Client: What is the target?

Consultant: It is a phage gp6-like head-tail connector protein from Peptoanaerobacter stomatis, possibly just one domain of it. The site is a mostly helical surface with adjoining loops. Every structure here, and every gain, loss or neutral effect, is a computed estimate rather than a measurement.

Client: The target sequence is: MFKVDYSYYKNEYGGKLSEGEFRPLCISACSLVDMYTFNRIKSDNVIDEVKNAVCELVDFINARTDEKIISSEKIGQGSVTYDTKYEKSLDNSAYDIVRKHLIHTGLMYRGK

The starting nanobody, numbered sequentially rather than by an antibody scheme, is: EVQLVESGGGLVQAGGSLRLSCVASGITGKLIFMAWYRQPPGNERDWVATIFGETTYYADSVKGRFTVSRDNAKNTLYLQMNSLEPEDTATYYCWDVIRFIWGQGTLVTVSS

Here is the predicted structure of the unmutated complex.
């Protein structure tokens, strides 16, 4: 898995999360980029467009996760409910973030 | 506490097949967004495949040979690996993208 440093998130991108908050979200953001780029990102080709996509995904995931966690706790002791509509909205929004940064890089090409 | 446990790794000859399992315990809800990664000896973890809802995604290097699937009744993620090559030798990990949890890994060794 490629990496994006917290120093880049904080100092170059201008992100607001602490390192402790950033670290687990960054892994999930990198996983989303791996998925949408079909594992084309390696440690030697982490371009700025990829770093910026990851950083925006971190903030996106954080905002959605906090809202879901708070809502679930207020409803009761039940499970966190992820319905099909939420899943589709999350996928579409994450894809749009990645596409915005990477559409012109060739990293998202599916072939045929 | 949520835990992911992989199993099904082992030694197999090139051209052979293995099925890996990732059993989730302690979850409330479904395995909606799950990925397989692998770490070849002396290398970083590389993305292999993801299942998100009903959609599956594959790295170019495994497309057509590997199949990811899920059994929600058993909270189990599977990776069917066919036509194995020595380059597929790695420790395979499952990753829960939403819950930010890695499994412990299962070793696959493909002999020539």
């Amino acid at each position: 898995m490629f990496k994006v440093d917290y120093s880049y998130y904080k100092n170059e991108y201008g992100g607001k999360l602490s390192e402790g908050e950033f670290r687990p979200l960054c892994i999930s953001a990198c996983s989303l980029v791996d998925m949408y780029t079909f594992n084309r990102i390696k440690s030697d080709n982490v371009i700025d467009e990829v770093k910026n996509a990851v950083c925006e995904l971190v903030d996106f995931i954080n905002a959605r996760t906090d809202e879901k966690i708070i809502s679930s706790e207020k409803i009761g002791q039940g499970s966190v409910t992820y319905d099909t509509k939420y899943e589709k909205s999350l996928d579409n929004s994450a894809y749009d973030i990645v596409r915005k940064h990477l559409i012109h890089t060739g990293l998202m090409y599916r072939g045929k | 506490e949520v835990q992911l446990v992989e199993s099904g790794g082992g030694l197999v000859q090139a051209g052979g097949s293995l099925r890996l399992s990732c059993v989730a315990s302690g979850i409330t809800g479904k395995l909606i967004f799950m990925a397989w990664y692998r770490q070849p000896p002396g290398n970083e973890r590389d993305w292999v495949a993801t299942i998100f809802g009903e959609t599956t995604y594959y790295a170019d290097s495994v497309k057509g040979r590997f199949t990811v699937s899920r059994d929600n009744a058993k909270n189990t993620l599977y990776l069917q690996m066919n036509s194995l090559e020595p380059e597929d030798t790695a420790t395979y990990y499952c990753w829960d993208v939403i819950r930010f949890i890695w499994g412990q890994g299962t070793l696959v060794t493909v002999s020539s």

Each variant makes replacements in the working design, the best nanobody so far. What does G53->D in CDR2 do?

Consultant: It is predicted to weaken binding. Glycine only grazes the target's E87, and the variant has no reliable pose. An acid beside that glutamate may be repelled.

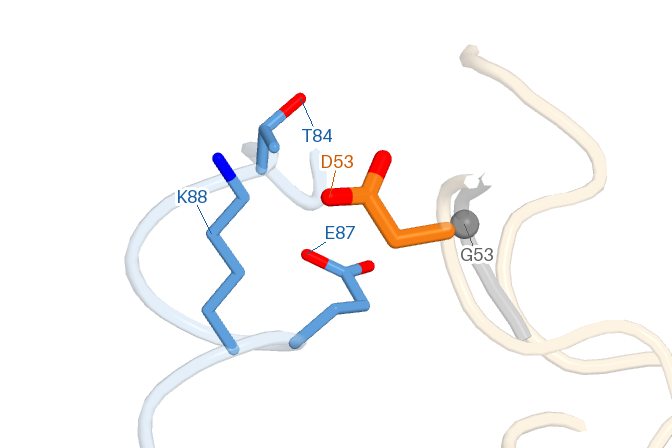
G53->D near the target's T84, E87 and K88, with the old side chain gray, the new one orange and target residues blue. Dashes in these pictures mark polar contacts in a single prediction; only those that persist from model to model count as bonds in the text.

Client: What about F52->K in CDR2 with W95->H in CDR3?

Consultant: The modelled interaction gets much weaker. F52 rests against the target's E87, L90 and D91, and W95 against its I27 and S28. The variant cannot be placed confidently. Lost hydrophobic surface is a plausible cause, at either position.

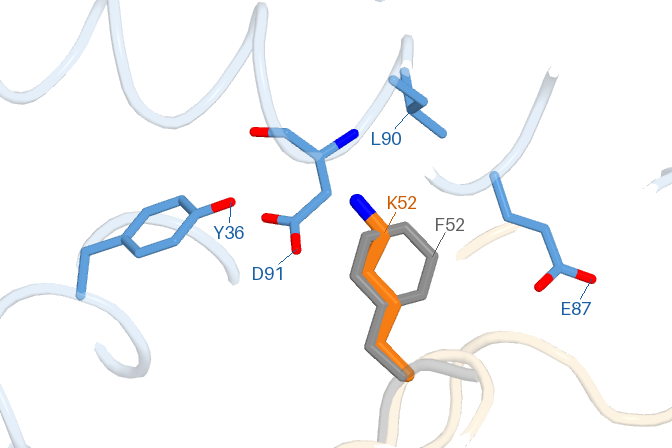
F52->K, with the variant laid onto the earlier pose, beside the target's Y36, E87, L90 and D91.

Client: And V97->L with F100->A, both in CDR3?

Consultant: The predicted effect is positive, and this becomes the working design. Leucine keeps valine's backbone hydrogen bond to the target's S28 and also reaches its L32. Alanine gives up most of phenylalanine's contact with the target's P24, L25, S28 and I61, while the binder's F52 gains the target's L32 and M35. Better seating may explain it, but neither replacement is isolated.

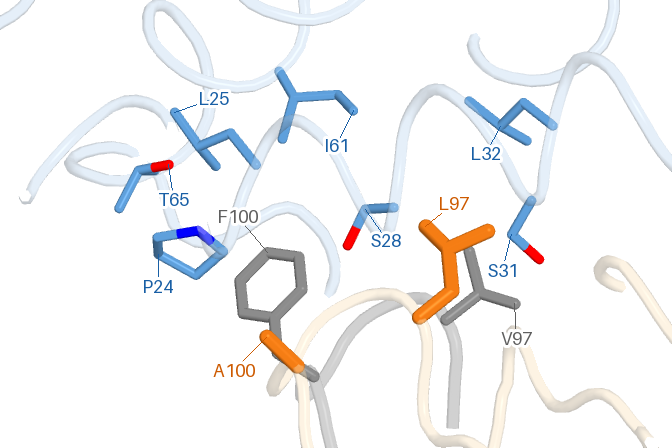
V97->L and F100->A near the target's P24, L25, S28, L32 and I61.

Client: How do L97->S and I98->V fare in that loop?

Consultant: They are predicted to weaken binding greatly, leaving no dependable pose. L97 lies against the target's S28 and L32, and I98 against its I69 and I70. Both side chains shrink, which probably costs nonpolar contact.

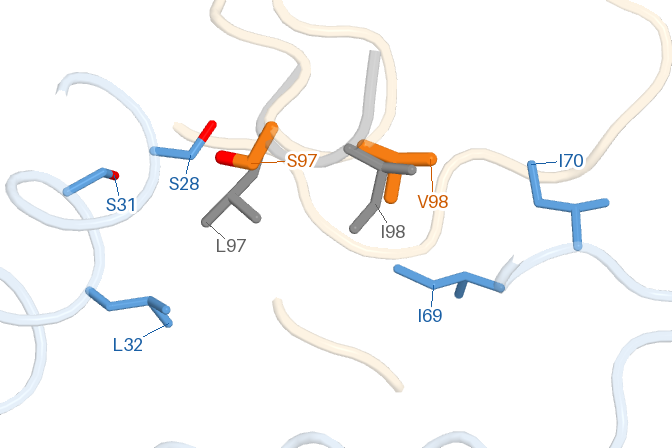
L97->S and I98->V near the target's S28, L32, I69 and I70.

Client: What happens with F33->Y in CDR1?

Consultant: The modelled interaction gets stronger, so tyrosine is carried forward. Phenylalanine contacts the target's I69 and L90. Tyrosine instead sits against its S31, L32 and M35, hydrogen bonding to S31, backbone included. The added hydroxyl seems to give the ring a polar anchor.

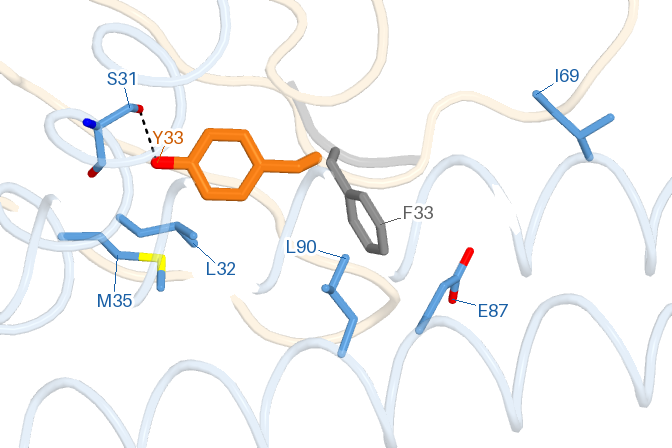
F33->Y among the target's S31, L32, M35, I69 and L90.

Client: And G53->T with Y57->E in CDR2?

Consultant: The predicted effect is strongly negative. Threonine adds contact with the target's E87 and a hydrogen bond to its D91. Glutamate keeps the target's M35 and forms a salt bridge to its R110, but loses tyrosine's contact with Y36 and hydrogen bond to D91. The new polar links apparently fail to compensate.

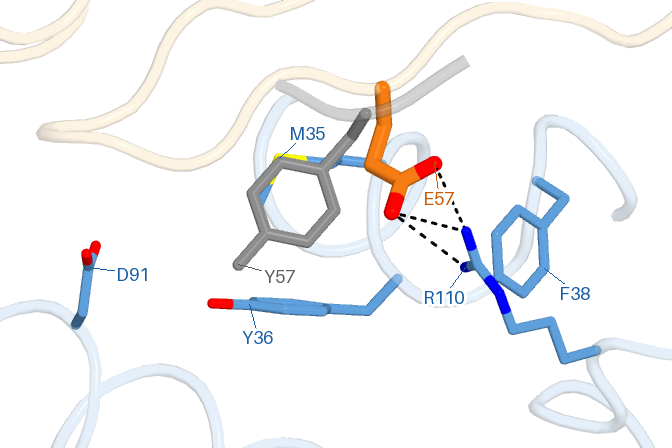
Y57->E near the target's M35, Y36, D91 and R110.

Client: What about I32->M with Y33->N in CDR1?

Consultant: The modelled interaction gets far weaker. Methionine touches the target's E87 just as isoleucine does. Asparagine hydrogen bonds to E87 but abandons tyrosine's contacts with the target's S31, L32 and M35. That makes position 33 the likelier cause, though the pair leaves it unproven.

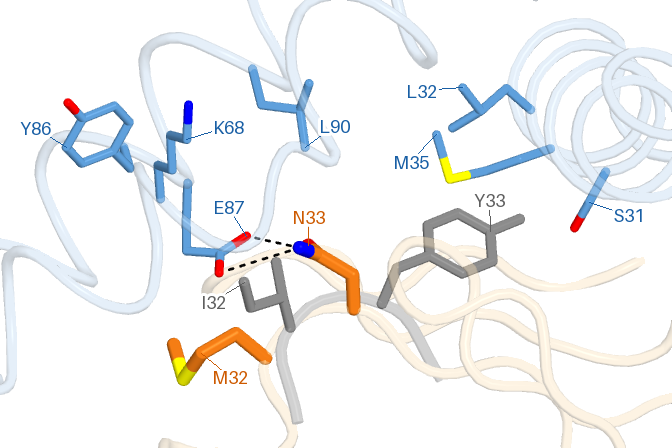
I32->M and Y33->N near the target's S31, L32, M35 and E87.

Client: And K30->S with Y33->F, in the same loop?

Consultant: They are predicted to weaken binding sharply. Lysine only brushes the target's D83, and serine meets its Y82 instead. Phenylalanine touches the target's L90 but cannot make the hydroxyl's bond to S31. This fits the earlier preference for tyrosine, although serine may contribute.

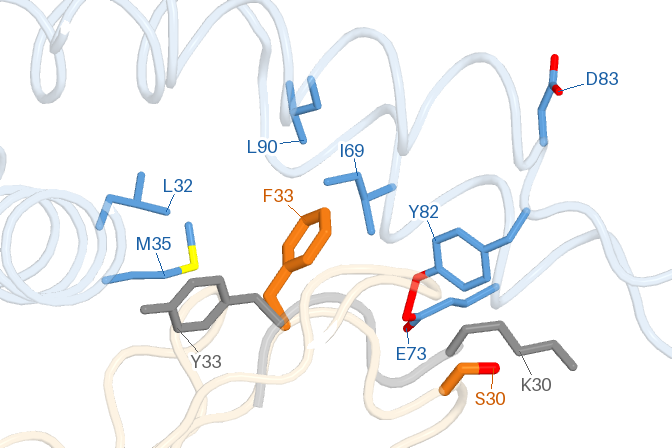
K30->S and Y33->F near the target's L32, M35, Y82, D83 and L90.

Client: What does K30->N do alone?

Consultant: Its predicted effect is strongly negative. Asparagine gains a hydrogen bond to the target's S79, but the binder's W47 loses a backbone hydrogen bond to the target's N39, and its D60 a salt bridge to the target's R40. Lysine's faint contact hardly explains this, though its charge may help near the target's D83.

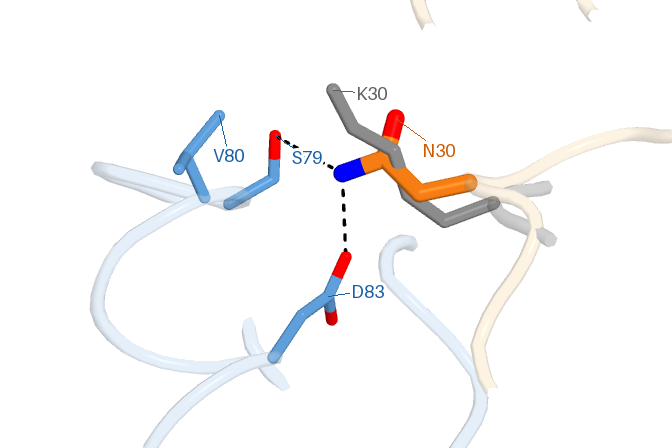
K30->N near the target's S79, V80 and D83.

Client: And Y57->E by itself?

Consultant: The modelled interaction gets much weaker. Glutamate again trades the target's Y36 and D91 for a bridge to its R110, and the framework links to the target's N39 and R40 disappear. This replacement is damaging without G53->T, suggesting that a salt bridge cannot stand in for the ring and hydroxyl.

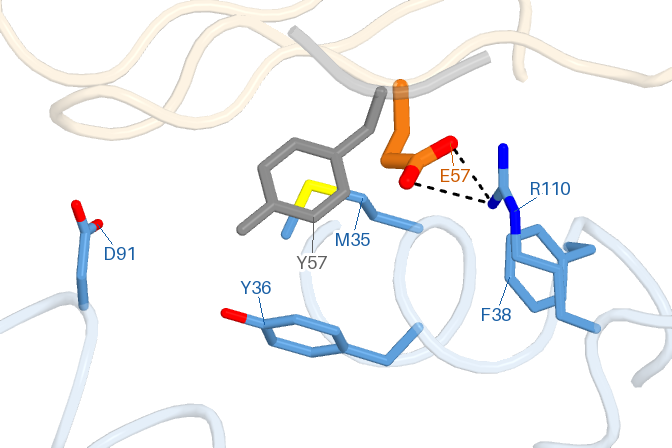
Y57->E beside the target's M35, Y36, F38, D91 and R110.

Client: What about F52->H?

Consultant: It is predicted to weaken binding substantially, and no convincing pose emerges. F52 lies against the target's L32, M35, L90 and D91. That largely greasy patch probably suits phenylalanine better than a smaller, polar ring, which also fits the variant carrying lysine here.

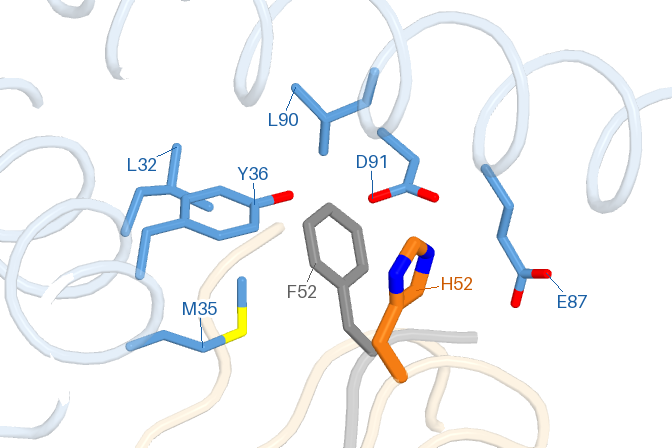
F52->H among the target's L32, M35, L90 and D91.

Client: And I98->D?

Consultant: The predicted effect is negative. Isoleucine by now has no consistent target contact, while aspartate forms salt bridges with the target's R64 and K68. However, the binder's Y57 loses its hydrogen bond to the target's D91, which may outweigh them in this setting.

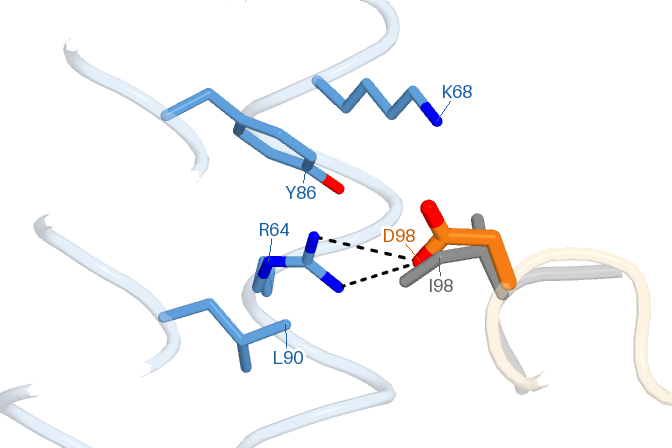
I98->D near the target's R64 and K68.

Client: How about A59->W in CDR2 with W95->L?

Consultant: The pair is predicted to strengthen binding, and both enter the working design. Tryptophan settles against the target's N39, which alanine scarcely reaches. Leucine keeps the target's I27 but gives up S28 and S31. The binder's Y37 and E44 gain contact with the target's D34 and S43 respectively, so the framework may sit closer. Credit cannot be divided.

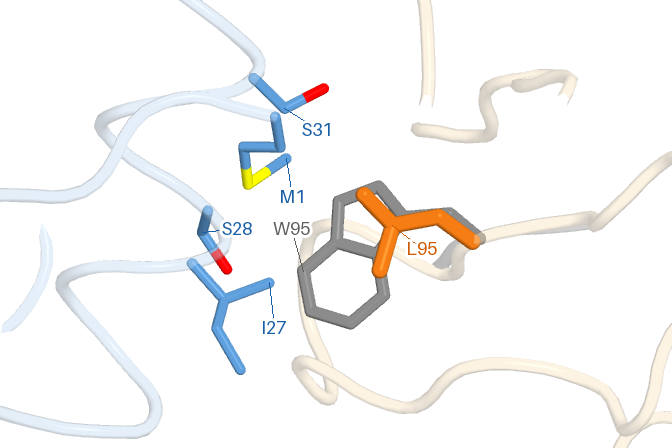
W95->L near the target's M1, I27, S28 and S31.

Client: And I32->R with I98->D?

Consultant: The modelled interaction gets stronger, and both are kept. Arginine retains isoleucine's contact with the target's E87 and adds a salt bridge to its D83. Aspartate pairs with the target's K68, where isoleucine has no steady partner. Arginine is a tempting explanation, given aspartate's earlier result, but positions 59 and 95 have also changed since then.

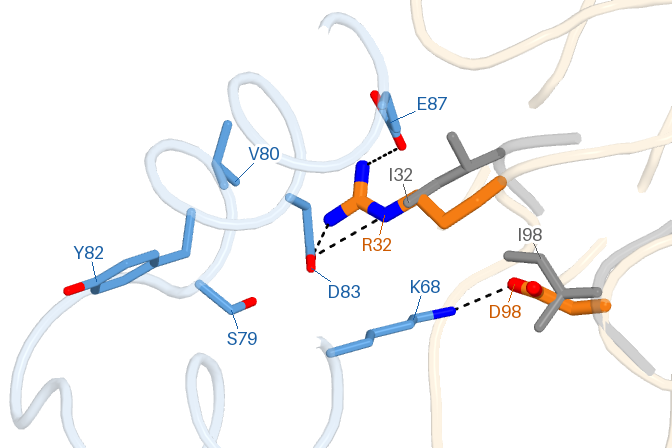
I32->R and I98->D near the target's K68, D83 and E87.

Client: What follows from K30->S with W59->A?

Consultant: The predicted effect is strongly negative. Lysine skims the target's V80 and tryptophan rests on its N39, whereas neither new residue holds a contact. The pose shifts, and the binder's D46 and Y57 lose their links to the target's K42 and D91 respectively. Either replacement could be responsible.

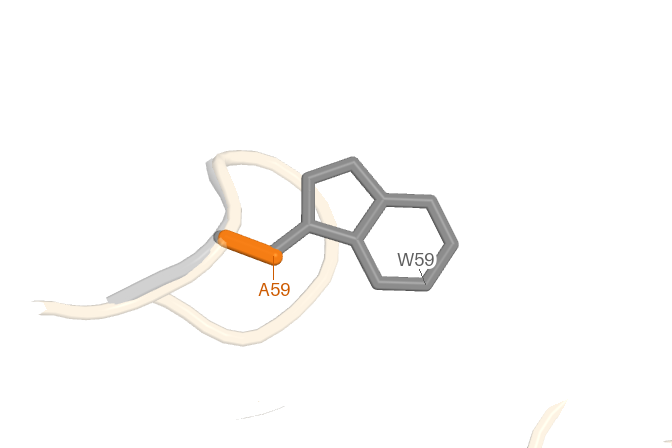
W59->A, with the old binder laid onto the new pose and no target residue close enough to draw.

Client: And Y33->T with W59->I?

Consultant: Predicted binding is essentially unchanged, so the working design stays. Y33 now lies against the target's E87 and L90, which threonine only grazes. Isoleucine contacts the target's F38 in place of N39. The binder's F52 gains the target's M35, and its G53 a backbone hydrogen bond to E87, perhaps offsetting the losses. With its bond to the target's S31 already gone, tyrosine may matter less.

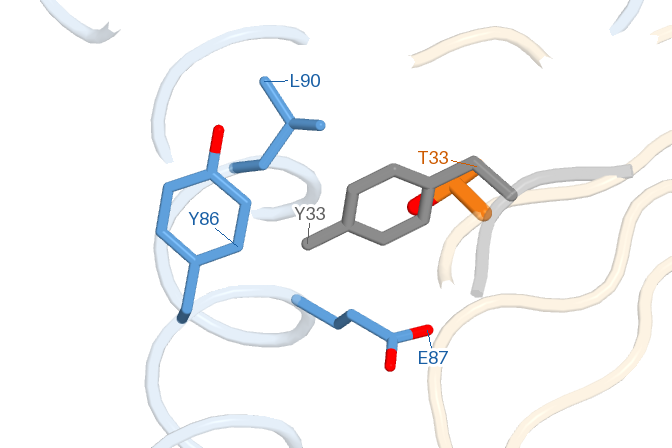
Y33->T near the target's Y86, E87 and L90.

Client: What about L95->A with L97->F?

Consultant: They are predicted to weaken binding markedly. Alanine loses the target's I27. Phenylalanine keeps the backbone bond to the target's S28 and spreads toward its M1 and I27, but leaves L32. The binder's Y37 also loses its hydrogen bond to the target's S31. One large ring apparently cannot do the work of two leucines.

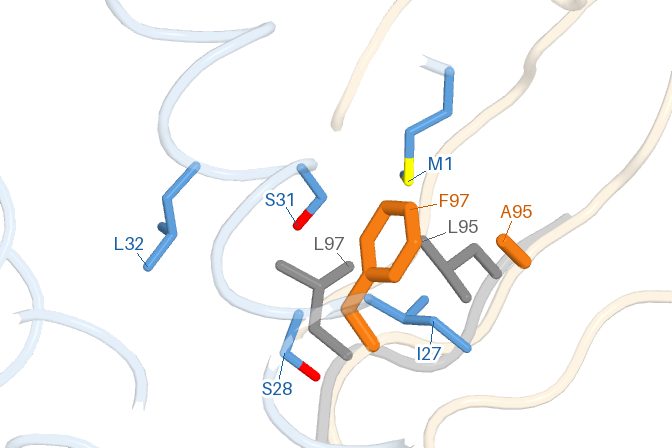
L95->A and L97->F near the target's M1, I27, S28, S31 and L32.

Client: Which design is best overall?

Consultant: The one carrying I32->R, F33->Y, A59->W, W95->L, V97->L, I98->D and F100->A. Its interface is confidently modelled, and it is predicted to bind much more strongly than the start: EVQLVESGGGLVQAGGSLRLSCVASGITGKLRYMAWYRQPPGNERDWVATIFGETTYYWDSVKGRFTVSRDNAKNTLYLQMNSLEPEDTATYYCLDLDRAIWGQGTLVTVSS

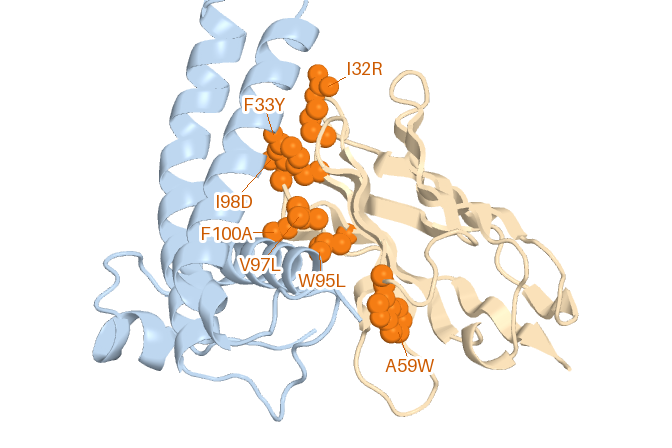
The final complex, with the target pale blue, the binder pale orange and side chains differing from the start as orange spheres.

Client: What does this target want from a binder?

Consultant: The predictions favor aromatic cover for the target's L32, M35, Y36 and L90, supplied by the binder's F52 and Y57, with Y57 also hydrogen bonding to the target's D91. They favor leucines at binder positions 95 and 97 along the target's I27 to L32 stretch, and tolerate alanine at 100. Tyrosine beats phenylalanine at 33 and bulk seems useful at 59, though threonine and isoleucine there are tolerated together.

The binder's framework Y37, E44, R45, D46 and W47, never varied, hold the target's M1 and its stretch from S31 to S43. At the edges, the predictions favor the binder's R32 and D98 as a pair, facing the target's D83 and K68, and keeping the binder's K30.

They argue against polar replacements at binder position 52, acids at 53 or 57, and probably very small side chains at 95 or 97. A new salt bridge alone is no reason to expect stronger binding.